Mutations in an antibody Fv against a Bacteroidota DNA-binding protein

The starting antibody covered a surface of short strands and loops on its target, a DNA-binding protein from Bacteroidota. Heavy CDR-H2 lay against a largely hydrophobic patch, the long CDR-H3 followed a loop bearing asparagine, leucine and arginine, and the light chain met a neighbouring stretch containing glutamate and tyrosine. All structures and binding outcomes described here were computed predictions, and none was measured in an experiment.

Target sequence: MKTQSKTEAKKLAKAYSYNKEYADVPVYIIYCSRTEKYYVDTNGLIRLWEKLIGYYVNGVYTSEK

Starting Fv: VH: QVQLVQSGAEVKKPGSSVKVSCKASGGTSSLGNASWVRQAPGQGLEWMGWIVTINGIANYAQKFQGRVIITADESSNTAYMELNSLKSEDTAVYYCAKPKNSEDSDEPPDSNLVFHIWGQGTMVTVSS VL: DIVLTQTPLSLPVSLGDQASISCRSSQSLVDLDGNTYLHWYLQKPGQSPKLLIYKVSNRASGVPDRFSGSGSGTDFTLKISRVEAEDLGVYFCSQSVSPRTVTFGAGTKLELK

Folding the sequences together gives this model.
Amino acid sequence: MKTQSKTEAKKLAKAYSYNKEYADVPVYIIYCSRTEKYYVDTNGLIRLWEKLIGYYVNGVYTSEK
Amino acid sequence: QVQLVQSGAEVKKPGSSVKVSCKASGGTSSLGNASWVRQAPGQGLEWMGWIVTINGIANYAQKFQGRVIITADESSNTAYMELNSLKSEDTAVYYCAKPKNSEDSDEPPDSNLVFHIWGQGTMVTVSS
Amino acid sequence: DIVLTQTPLSLPVSLGDQASISCRSSQSLVDLDGNTYLHWYLQKPGQSPKLLIYKVSNRASGVPDRFSGSGSGTDFTLKISRVEAEDLGVYFCSQSVSPRTVTFGAGTKLELK
């Protein structure tokens, strides 16, 4: 799942985090500098050209510093 | 490229605990996540739970909730699975497994616990 | 939990045969991203499982093109166009549509007649 907008990525991640199948699972928002796009992921793998923006758990956001 | 190397076989008595390690080496990404899957002799595969090393958050299969503890040491790229209150039916090979991250693609990594990479397995025998 | 039912549980073949293995899910394996998280693994005797097919039809690196996956929703099939000796072992389907509860089918043993 990928998007050009940080705002859209956050909305999507929040929506996932309310799904029963994702209860208590962090939904990460990651920026890929190679594509200049954000994507949403539960894997938590951050590649060298990527940045963790933050994540949602059960609708609650935690930002990366 | 990424390889998962597990600790050696263990023989345990009922009621004791076992802690199996799984070290990731190679590749250009963090461990990311690690799952533990077991297989009793002659039986199928049973997922136990997983951990994400970035924030140390673990999730467990309902069957193992309260008996299993999955942890990780980010600095050494090592995940651990500790199973407590061992019984004879816990005799199994314990595998760690994880997704692979493609270094040659700009596409997001495969997520949602697709197990591209497996450790060699650790036999845990629980007997009197 | 999502139950995966594999059929058959044992599949005797001759080398060169076509083989077909079914996996049926108790509920849809389509996630919010539109992907279907149904995978196939092969475990050869004495080895760790190896990923063959991910997300229904995508072959993992190094998997020969005689392996193909298909299906949608709840019904999935793995096909081997011409069975070779190296293909013998136990095939498992797996779902990961919920990262909380990965499940596996009971396995299908591909073995010589």
């Amino acid at each position: 799942m990928k998007t050009q907008s940080k705002t859209e990525a956050k909305k999507l991640a929040k929506a996932y985090s309310y799904n029963k199948e994702y209860a208590d699972v962090p939904v990460y928002i990651i920026y890929c500098s190679r594509t200049e796009k954000y994507y949403v992921d539960t894997n938590g793998l951050i590649r060298l050209w990527e940045k963790l923006i933050g994540y949602y758990v059960n609708g609650v956001y935690t930002s990366e510093k | 490229q990424v390889q998962l190397v597990q600790s050696g076989a263990e023989v345990k008595k009922p009621g004791s605990s076992v802690k199996v390690s799984c070290k990731a080496s190679g590749g250009t990404s963090s461990l990311g996540n690690a799952s533990w899957v077991r297989q009793a002799p002659g039986q199928g595969l049973e997922w136990m739970g997983w951990i994400v090393t970035i924030n140390g958050i673990a999730n467990y299969a309902q069957k193992f909730q309260g008996r299993v503890i999955i942890t990780a040491d980010e600095s050494s790229n090592t995940a651990y699975m500790e199973l407590n209150s061992l019984k004879s039916e816990d005799t199994a090979v314990y595998y760690c497994a994880k997704p692979k991250n493609s270094e040659d693609s700009d596409e997001p990594p495969d997520s949602n616990l697709v197990f591209h990479i497996w450790g060699q397995g650790t036999m845990v025998t629980v007997s009197s | 939990d999502i139950v995966l039912t594999q059929t058959p549980l044992s599949l005797p073949v001759s080398l060169g045969d076509q083989a077909s293995i079914s996996c049926r899910s108790s509920q849809s394996l389509v996630d919010l991203d539109g992907n279907t998280y149904l995978h196939w693994y092969l475990q050869k005797p004495g080895q760790s499982p190896k990923l063959l097919i991910y997300k229904v039809s995508n072959r993992a690196s190094g998997v020969p093109d005689r392996f193909s996956g298909s299906g949608s929703g709840t019904d999935f099939t793995l096909k081997i166009s011409r069975v070779e000796a190296e293909d013998l072992g136990v095939y498992f389907c797996s779902q990961s549509v919920s990262p909380r509860t990965v499940t596996f089918g009971a396995g299908t043993k591909l073995e010589l007649k």

Numbering runs sequentially along each chain and follows no antibody scheme. Binder residues are marked heavy or light, and unmarked residues belong to the target. Each variant was built on the current lead, initially the starting Fv, and compared with it.

1. The heavy P109F variant's predicted binding underperformed the current lead. The CDR-H3 proline had rested against Y39 and R47, whereas the phenylalanine variant could not be placed reliably on the target. Proline restricts the backbone as well as offering a compact surface, so a larger aromatic residue may have disturbed both loop shape and fit. The mutation was dropped.

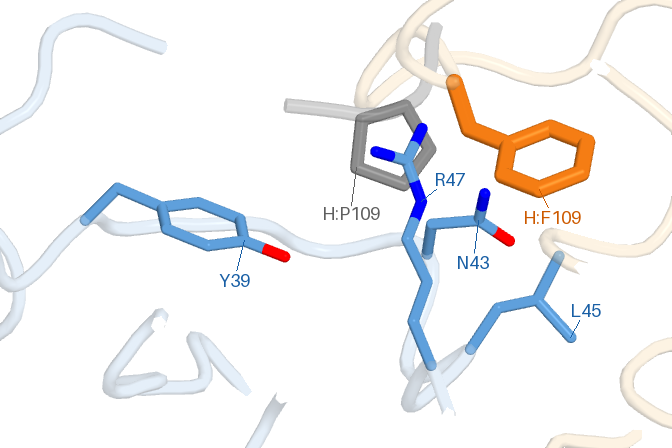
Heavy P109F is shown with target Y39, N43, L45 and R47, the old side chain in gray, the new one in orange and target residues in blue. These views use one predicted model apiece and draw its polar contacts as dashes; the description keeps to bonds found in a majority of the models.

2. Heavy L31T yielded a binder predicted to grip the target about as firmly as the current lead. This CDR-H1 leucine had made no consistent contact, which may explain why a smaller, more polar residue was tolerated. The variant's pose was too uncertain to assign contacts to the threonine, and leucine was retained.

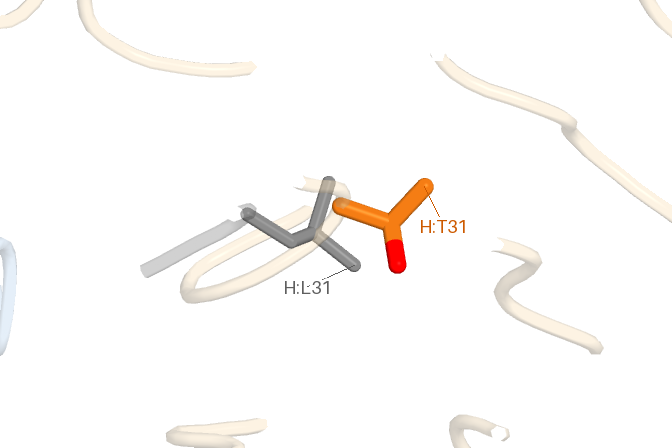
Heavy L31T is laid onto the earlier design's pose, with no target residue near enough to be drawn.

3. The complex bearing heavy N33L and heavy D110Y was predicted to be looser than with the current lead. Heavy N33 had hydrogen-bonded to the backbone of N43, and heavy D110 had bonded to the same residue through its own backbone. Leucine cannot reproduce an amide's side-chain bond, but with no dependable pose and neither mutation tested alone, the cause stayed open. Neither was kept.

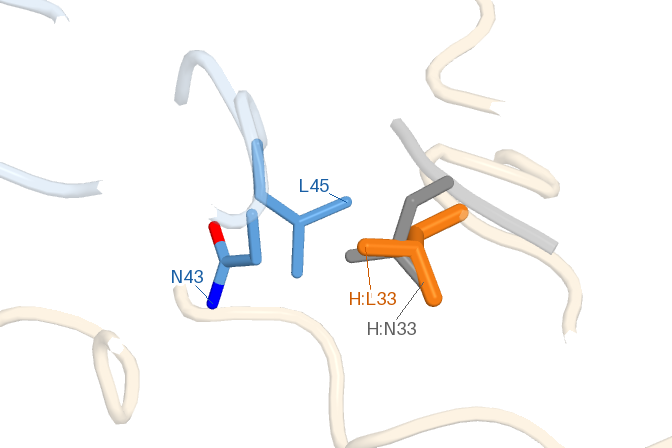
Heavy N33L is shown with target N43 and L45.

4. When light R100K was put into the binder, predicted affinity rose sharply. The CDR-L3 arginine had spread across E21, Y22, A23 and V25 and hydrogen-bonded to the A23 backbone, while lysine lay against E21 alone. New contacts appeared on the other chain: heavy N55 met Y55, heavy N59 bonded to the D24 backbone, and heavy S111 formed a backbone-to-backbone hydrogen bond with N43. Lysine keeps the positive charge beside the acidic E21 with a smaller end group, which may have let the whole Fv settle more favourably. This variant became the current lead.

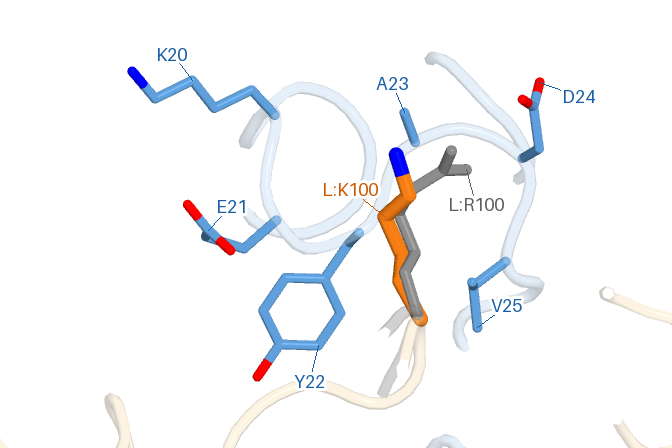
Light R100K is shown with the target stretch from K20 to V25.

5. After heavy P99S, the computed affinity was about the same. Proline at the base of CDR-H3 had leaned on L45, whereas serine only grazed N43 and L45, and the backbone bond between heavy S111 and N43 disappeared. These contacts were apparently dispensable, or their loss was offset in some other way. The current lead was unchanged.

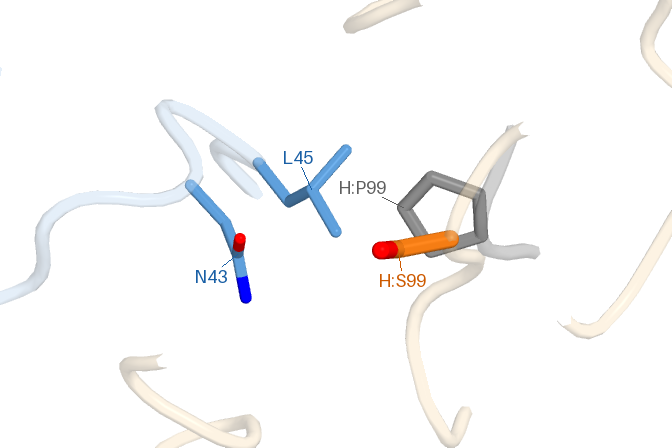
Heavy P99S is shown with target N43 and L45.

6. With heavy N55P and heavy P99S made together, binding was predicted to be far better. In CDR-H2, heavy N55 had hydrogen-bonded to Y28 and lain against Y28 and Y55, while proline sat against P26 and Y55. Its neighbours rearranged: heavy V52 reached P26, heavy I54 traded packing on Y28 and I46 for a backbone hydrogen bond to Y28, and heavy I57 moved from Y55 to V57. Heavy S99 again gave up the proline's packing on L45 for slight contact with N43 and L45. Since the serine alone had been neutral, the gain pointed to heavy N55P, at least in this pairing. A rigid, nonpolar ring plausibly shaped the loop to suit the hydrophobic patch. Both mutations were carried into the new current lead.

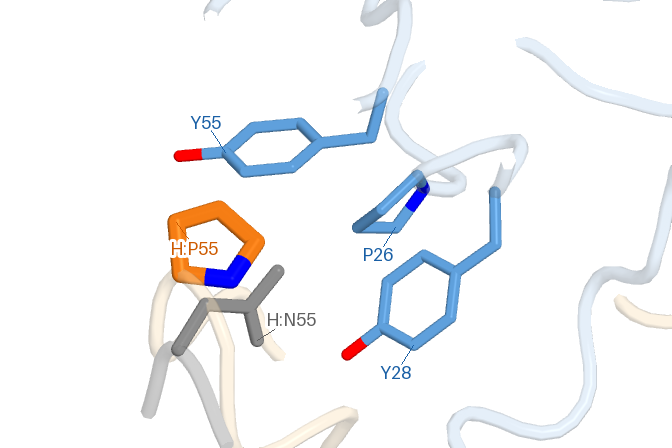
Heavy N55P is shown with target P26, Y28 and Y55.

7. The heavy I57K variant's predicted binding fell far short of the current lead. Isoleucine had covered P26 and V57, whereas lysine kept P26 but exchanged V57 for D24. No salt bridge appeared despite the opposite charges. The likely cost was replacing a branched hydrocarbon with a charged group on a nonpolar surface, and isoleucine stayed.

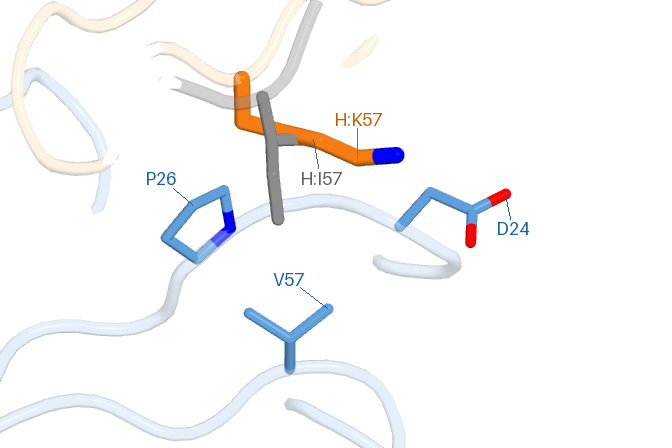
Heavy I57K is shown with target D24, P26 and V57.

8. Heavy N112L yielded a binder expected to grip the target much less firmly. This CDR-H3 asparagine had bonded to T42 in the starting Fv but had no persistent contact in the current lead. Leucine settled against T42, while heavy N101 lost its hydrogen bond to N43, heavy S111 lost its bond to the T42 backbone, and heavy E103 left W49. The added nonpolar contact seemed to come at the expense of the loop's polar network. The mutation was set aside.

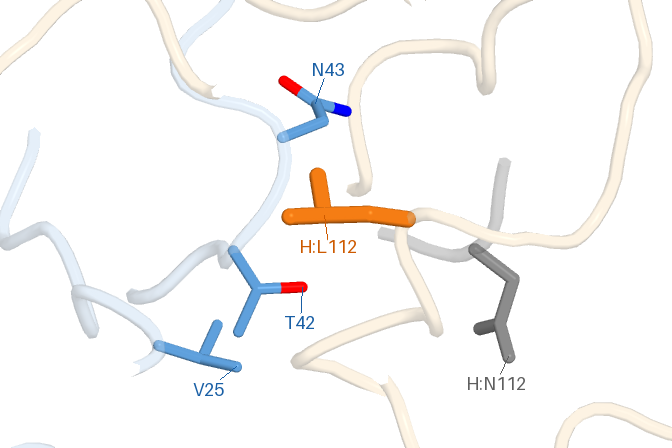
Heavy N112L is shown with target V25, T42 and N43.

9. The complex bearing heavy S99I was modelled as looser than with the current lead. Isoleucine pressed against L45, which serine had only brushed, and light K100 gained contact with V25. However, the hydrogen bonds from heavy N101 to N43 and from heavy S111 to the T42 backbone were lost. Proline had also contacted L45 without penalty, so the branched bulk at the loop's base was the likelier problem. Serine was retained.

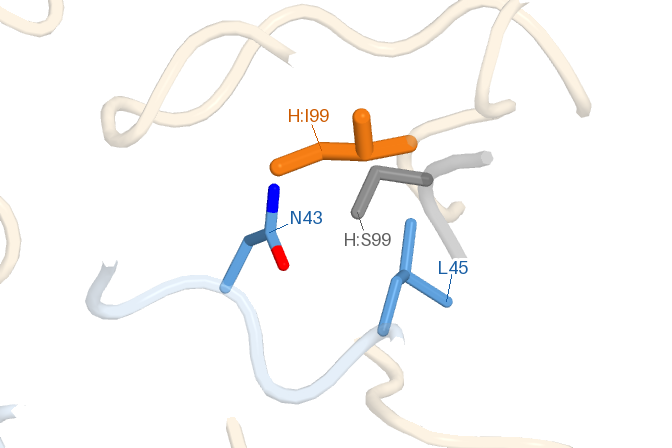
Heavy S99I is shown with target N43 and L45.

10. When heavy I57K and heavy N112L were combined, predicted affinity fell steeply. Lysine gave up the hold on P26 and V57 and only skimmed D24 and P26. Leucine, replacing an asparagine with no stable partner, reached Y22. Light K100 gained V25, but heavy V52 left Y28, and the bonds from heavy N59 to D24 and heavy N101 to N43 disappeared. Each mutation had been damaging alone, and neither rescued the other, so the pair was discarded.

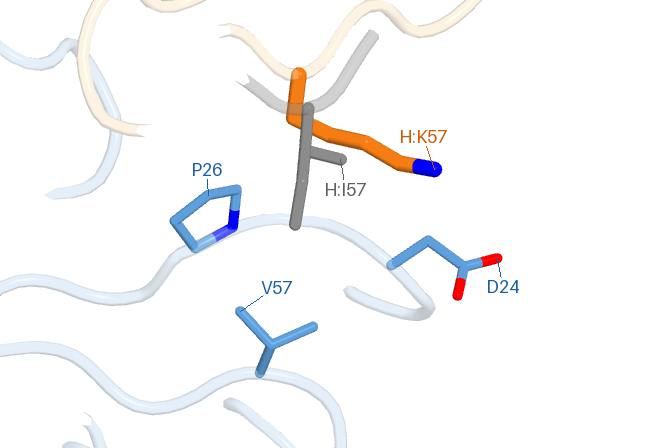
Heavy I57K is shown beside target D24, P26 and V57.

11. After heavy I57K and heavy K100Y, the computed affinity was lower. The new lysine again exchanged V57 for D24, while tyrosine at heavy position 100 made only the marginal contact with L45 that its predecessor had. Light L32 gained Y22, but hydrogen bonds were lost from heavy N101 to N43, heavy S111 to D41 and light S98 to E21. The decline was milder than with heavy I57K alone, for reasons the contacts did not reveal. Neither mutation was kept.

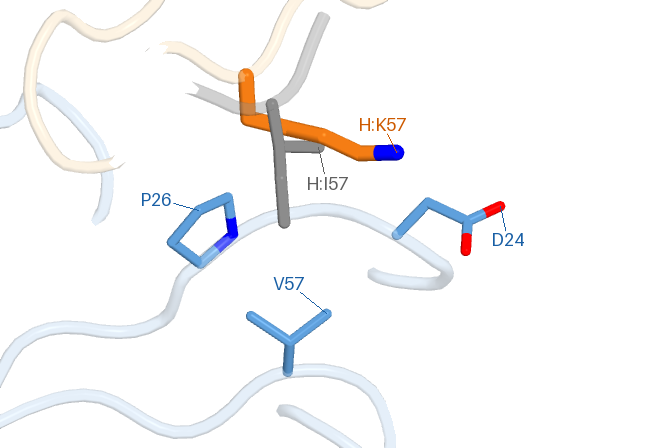
Target D24, P26 and V57 are drawn around heavy I57K.

12. With heavy S30R and heavy I57K, binding was expected to be far poorer. The CDR-H1 serine had had no regular target partner, and arginine scarcely reached I46. Lysine once more lay on D24 and P26 without V57, and CDR-H3 lost the same contacts with N43, T42 and W49 as in variant 8. The outcome resembled heavy I57K alone and said little about the arginine. The current lead stood.

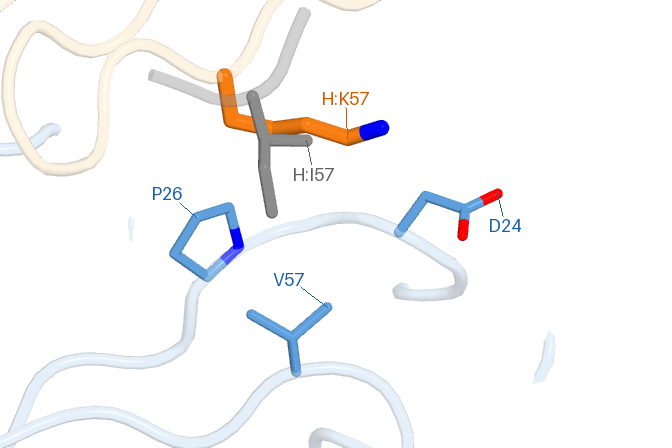
Heavy I57K is drawn together with target D24, P26 and V57.

13. The light P99V variant underperformed the current lead in predicted binding. Valine touched Y22 and V25 just as the CDR-L3 proline had, so the local contacts did not explain the result. Heavy S111 did lose its hydrogen bond to the T42 backbone, suggesting that the proline's rigidity may have helped to position the neighbouring CDR-H3. Proline was retained.

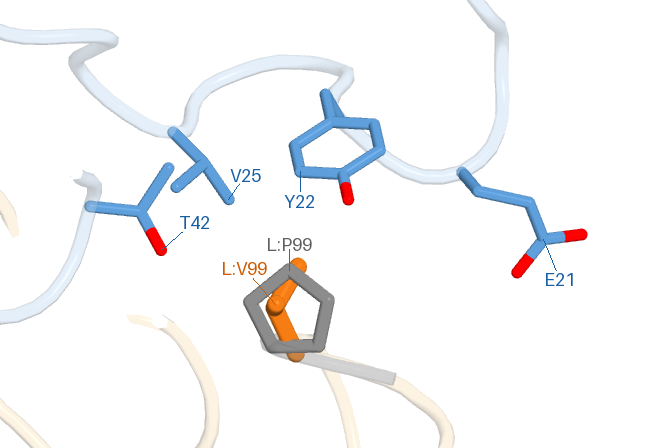
Light P99V is shown with target E21, Y22, V25 and T42.

14. Heavy K100Y with heavy N112L yielded a binder predicted to grip far less firmly. Heavy K100 had only grazed L45 and heavy N112 had lacked a lasting contact, yet their replacement left no trustworthy pose. This agreed with the penalty for heavy N112L alone, although the tyrosine's share could not be separated. Both were dropped.

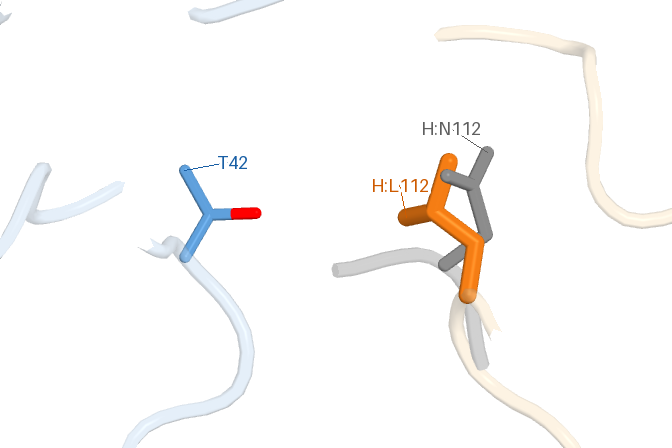
Heavy N112L is laid onto the earlier design's pose beside target T42.

15. The complex bearing heavy N33I and heavy S102R was predicted to be much looser. Isoleucine lost the asparagine's hydrogen bond to the N43 backbone. Heavy S102 had bonded to R47 through its backbone, whereas arginine lay against I30, formed salt bridges with D41 and E50, and bonded to the L45 backbone. The pose shifted, removing the bonds from heavy N59 to D24 and heavy N101 to N43, along with the contact between heavy E103 and W49. The new salt bridges apparently did not repay that disruption. Neither mutation could be blamed individually, and neither was kept.

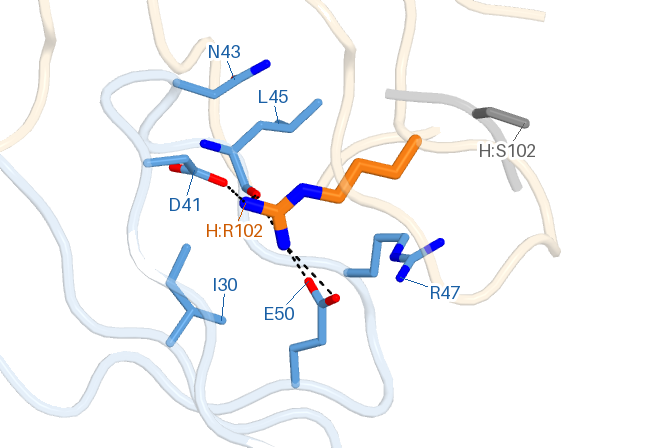
Heavy S102R is shown with target I30, D41, N43, L45, R47 and E50.

16. When heavy G32H and heavy P55S were introduced, modelled affinity fell. Histidine rested on G44 and L45, which glycine had hardly touched. Serine kept Y55 but left P26 to contact and hydrogen-bond with Y28, much like the original asparagine. CDR-H2 largely reverted: heavy I54 regained packing on Y28 and I46 but lost its backbone bond, heavy V52 exchanged P26 for N43, and heavy I57 left V57. This fitted a shaping role for proline, although the histidine's effect was not isolated. The pair was not carried forward.

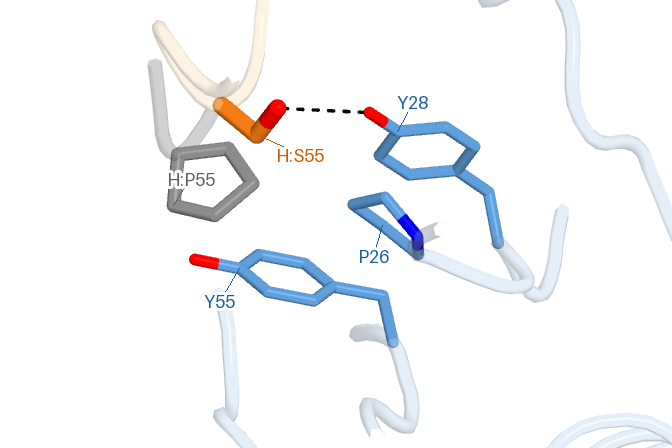
Heavy P55S is shown with target P26, Y28 and Y55.

17. After heavy G32E and heavy I54F, predicted affinity was far lower. Glycine had sat at the fringe of N43, G44 and L45, while isoleucine had contacted L52 and bonded to Y28 through its backbone. Both replacements added bulk and one added charge, so crowding was plausible, but the variant had no reliable pose in which to check it. Both were discarded.

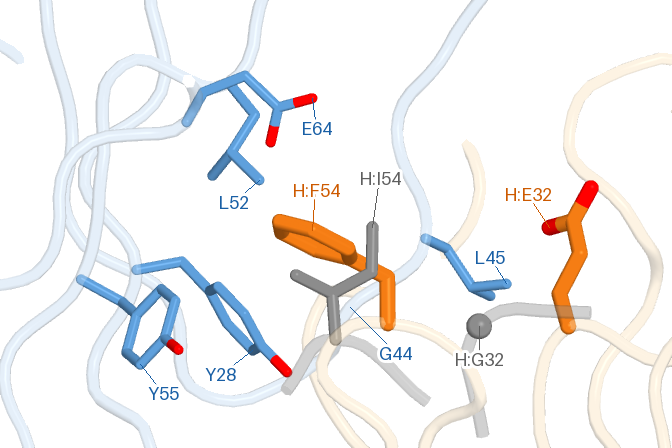
Heavy I54F and heavy G32E are shown with target Y28, G44, L45, L52, Y55 and E64.

18. With heavy S99A and heavy S111D, binding was predicted to be far poorer. Alanine, like serine, made only glancing contact with N43 and L45. Heavy S111 had hydrogen-bonded to D41 and the T42 backbone, whereas aspartate merely brushed N43, and heavy E103 also left W49. Replacing a hydroxyl donor with a negative charge near D41 offered a reasonable explanation, though neither mutation was tested alone. The current lead was retained.

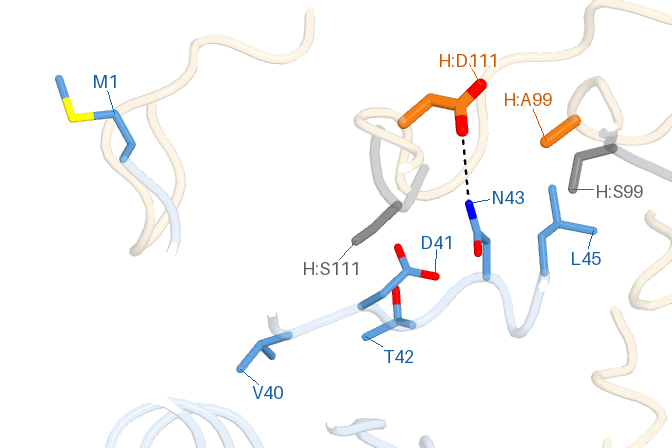
Heavy S111D and heavy S99A are shown with target M1, V40, D41, T42, N43 and L45.

The best design overall was variant 6, carrying light R100K, heavy N55P and heavy P99S. It was predicted to bind far better than the starting Fv, and its interface was modelled with confidence.

Final Fv: VH: QVQLVQSGAEVKKPGSSVKVSCKASGGTSSLGNASWVRQAPGQGLEWMGWIVTIPGIANYAQKFQGRVIITADESSNTAYMELNSLKSEDTAVYYCAKSKNSEDSDEPPDSNLVFHIWGQGTMVTVSS VL: DIVLTQTPLSLPVSLGDQASISCRSSQSLVDLDGNTYLHWYLQKPGQSPKLLIYKVSNRASGVPDRFSGSGSGTDFTLKISRVEAEDLGVYFCSQSVSPKTVTFGAGTKLELK

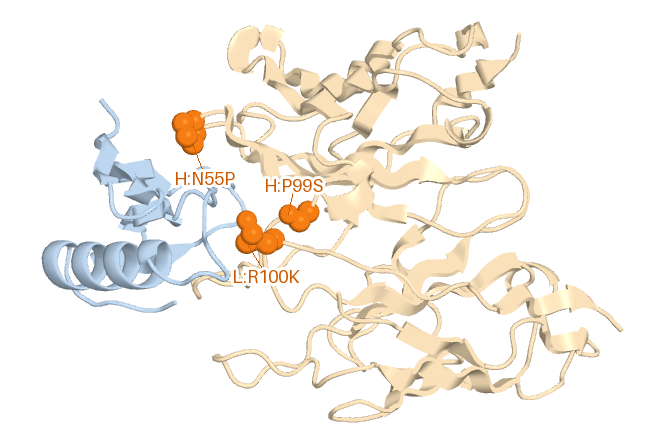
The final complex is shown with the target in pale blue, the binder in pale orange and the side chains that differ from the start as orange spheres.

On the target patch formed by P26, Y28, L52, Y55 and V57, the predictions favoured a nonpolar, conformationally restricted CDR-H2. Heavy V52, I54, P55 and I57 carried this part of the interface, with the clearest support for proline at heavy 55 and for isoleucine over lysine at heavy 57. Along the target loop from E21 to V25, they favoured proline over valine at light 99 and lysine over arginine at light 100.

Around D41, T42 and N43, the favoured design used small polar side chains, with hydrogen bonds from heavy N33, N101 and S111. CDR-H3 also held R47 through its backbone, paired heavy D106 with R34, and laid heavy P108 and P109 against Y39. Heavy 99 accepted serine or proline, and heavy 112 did better as asparagine than as leucine even without a steady contact.

The predictions argued against replacing the prolines at heavy 109 and light 99, putting lysine on the hydrophobic patch, or adding branched hydrophobic bulk at heavy 99 or 112. Less directly, they disfavoured an acidic residue at heavy 111. New packing or salt bridges brought no predicted benefit when they came with the loss of the existing hydrogen bonds around N43.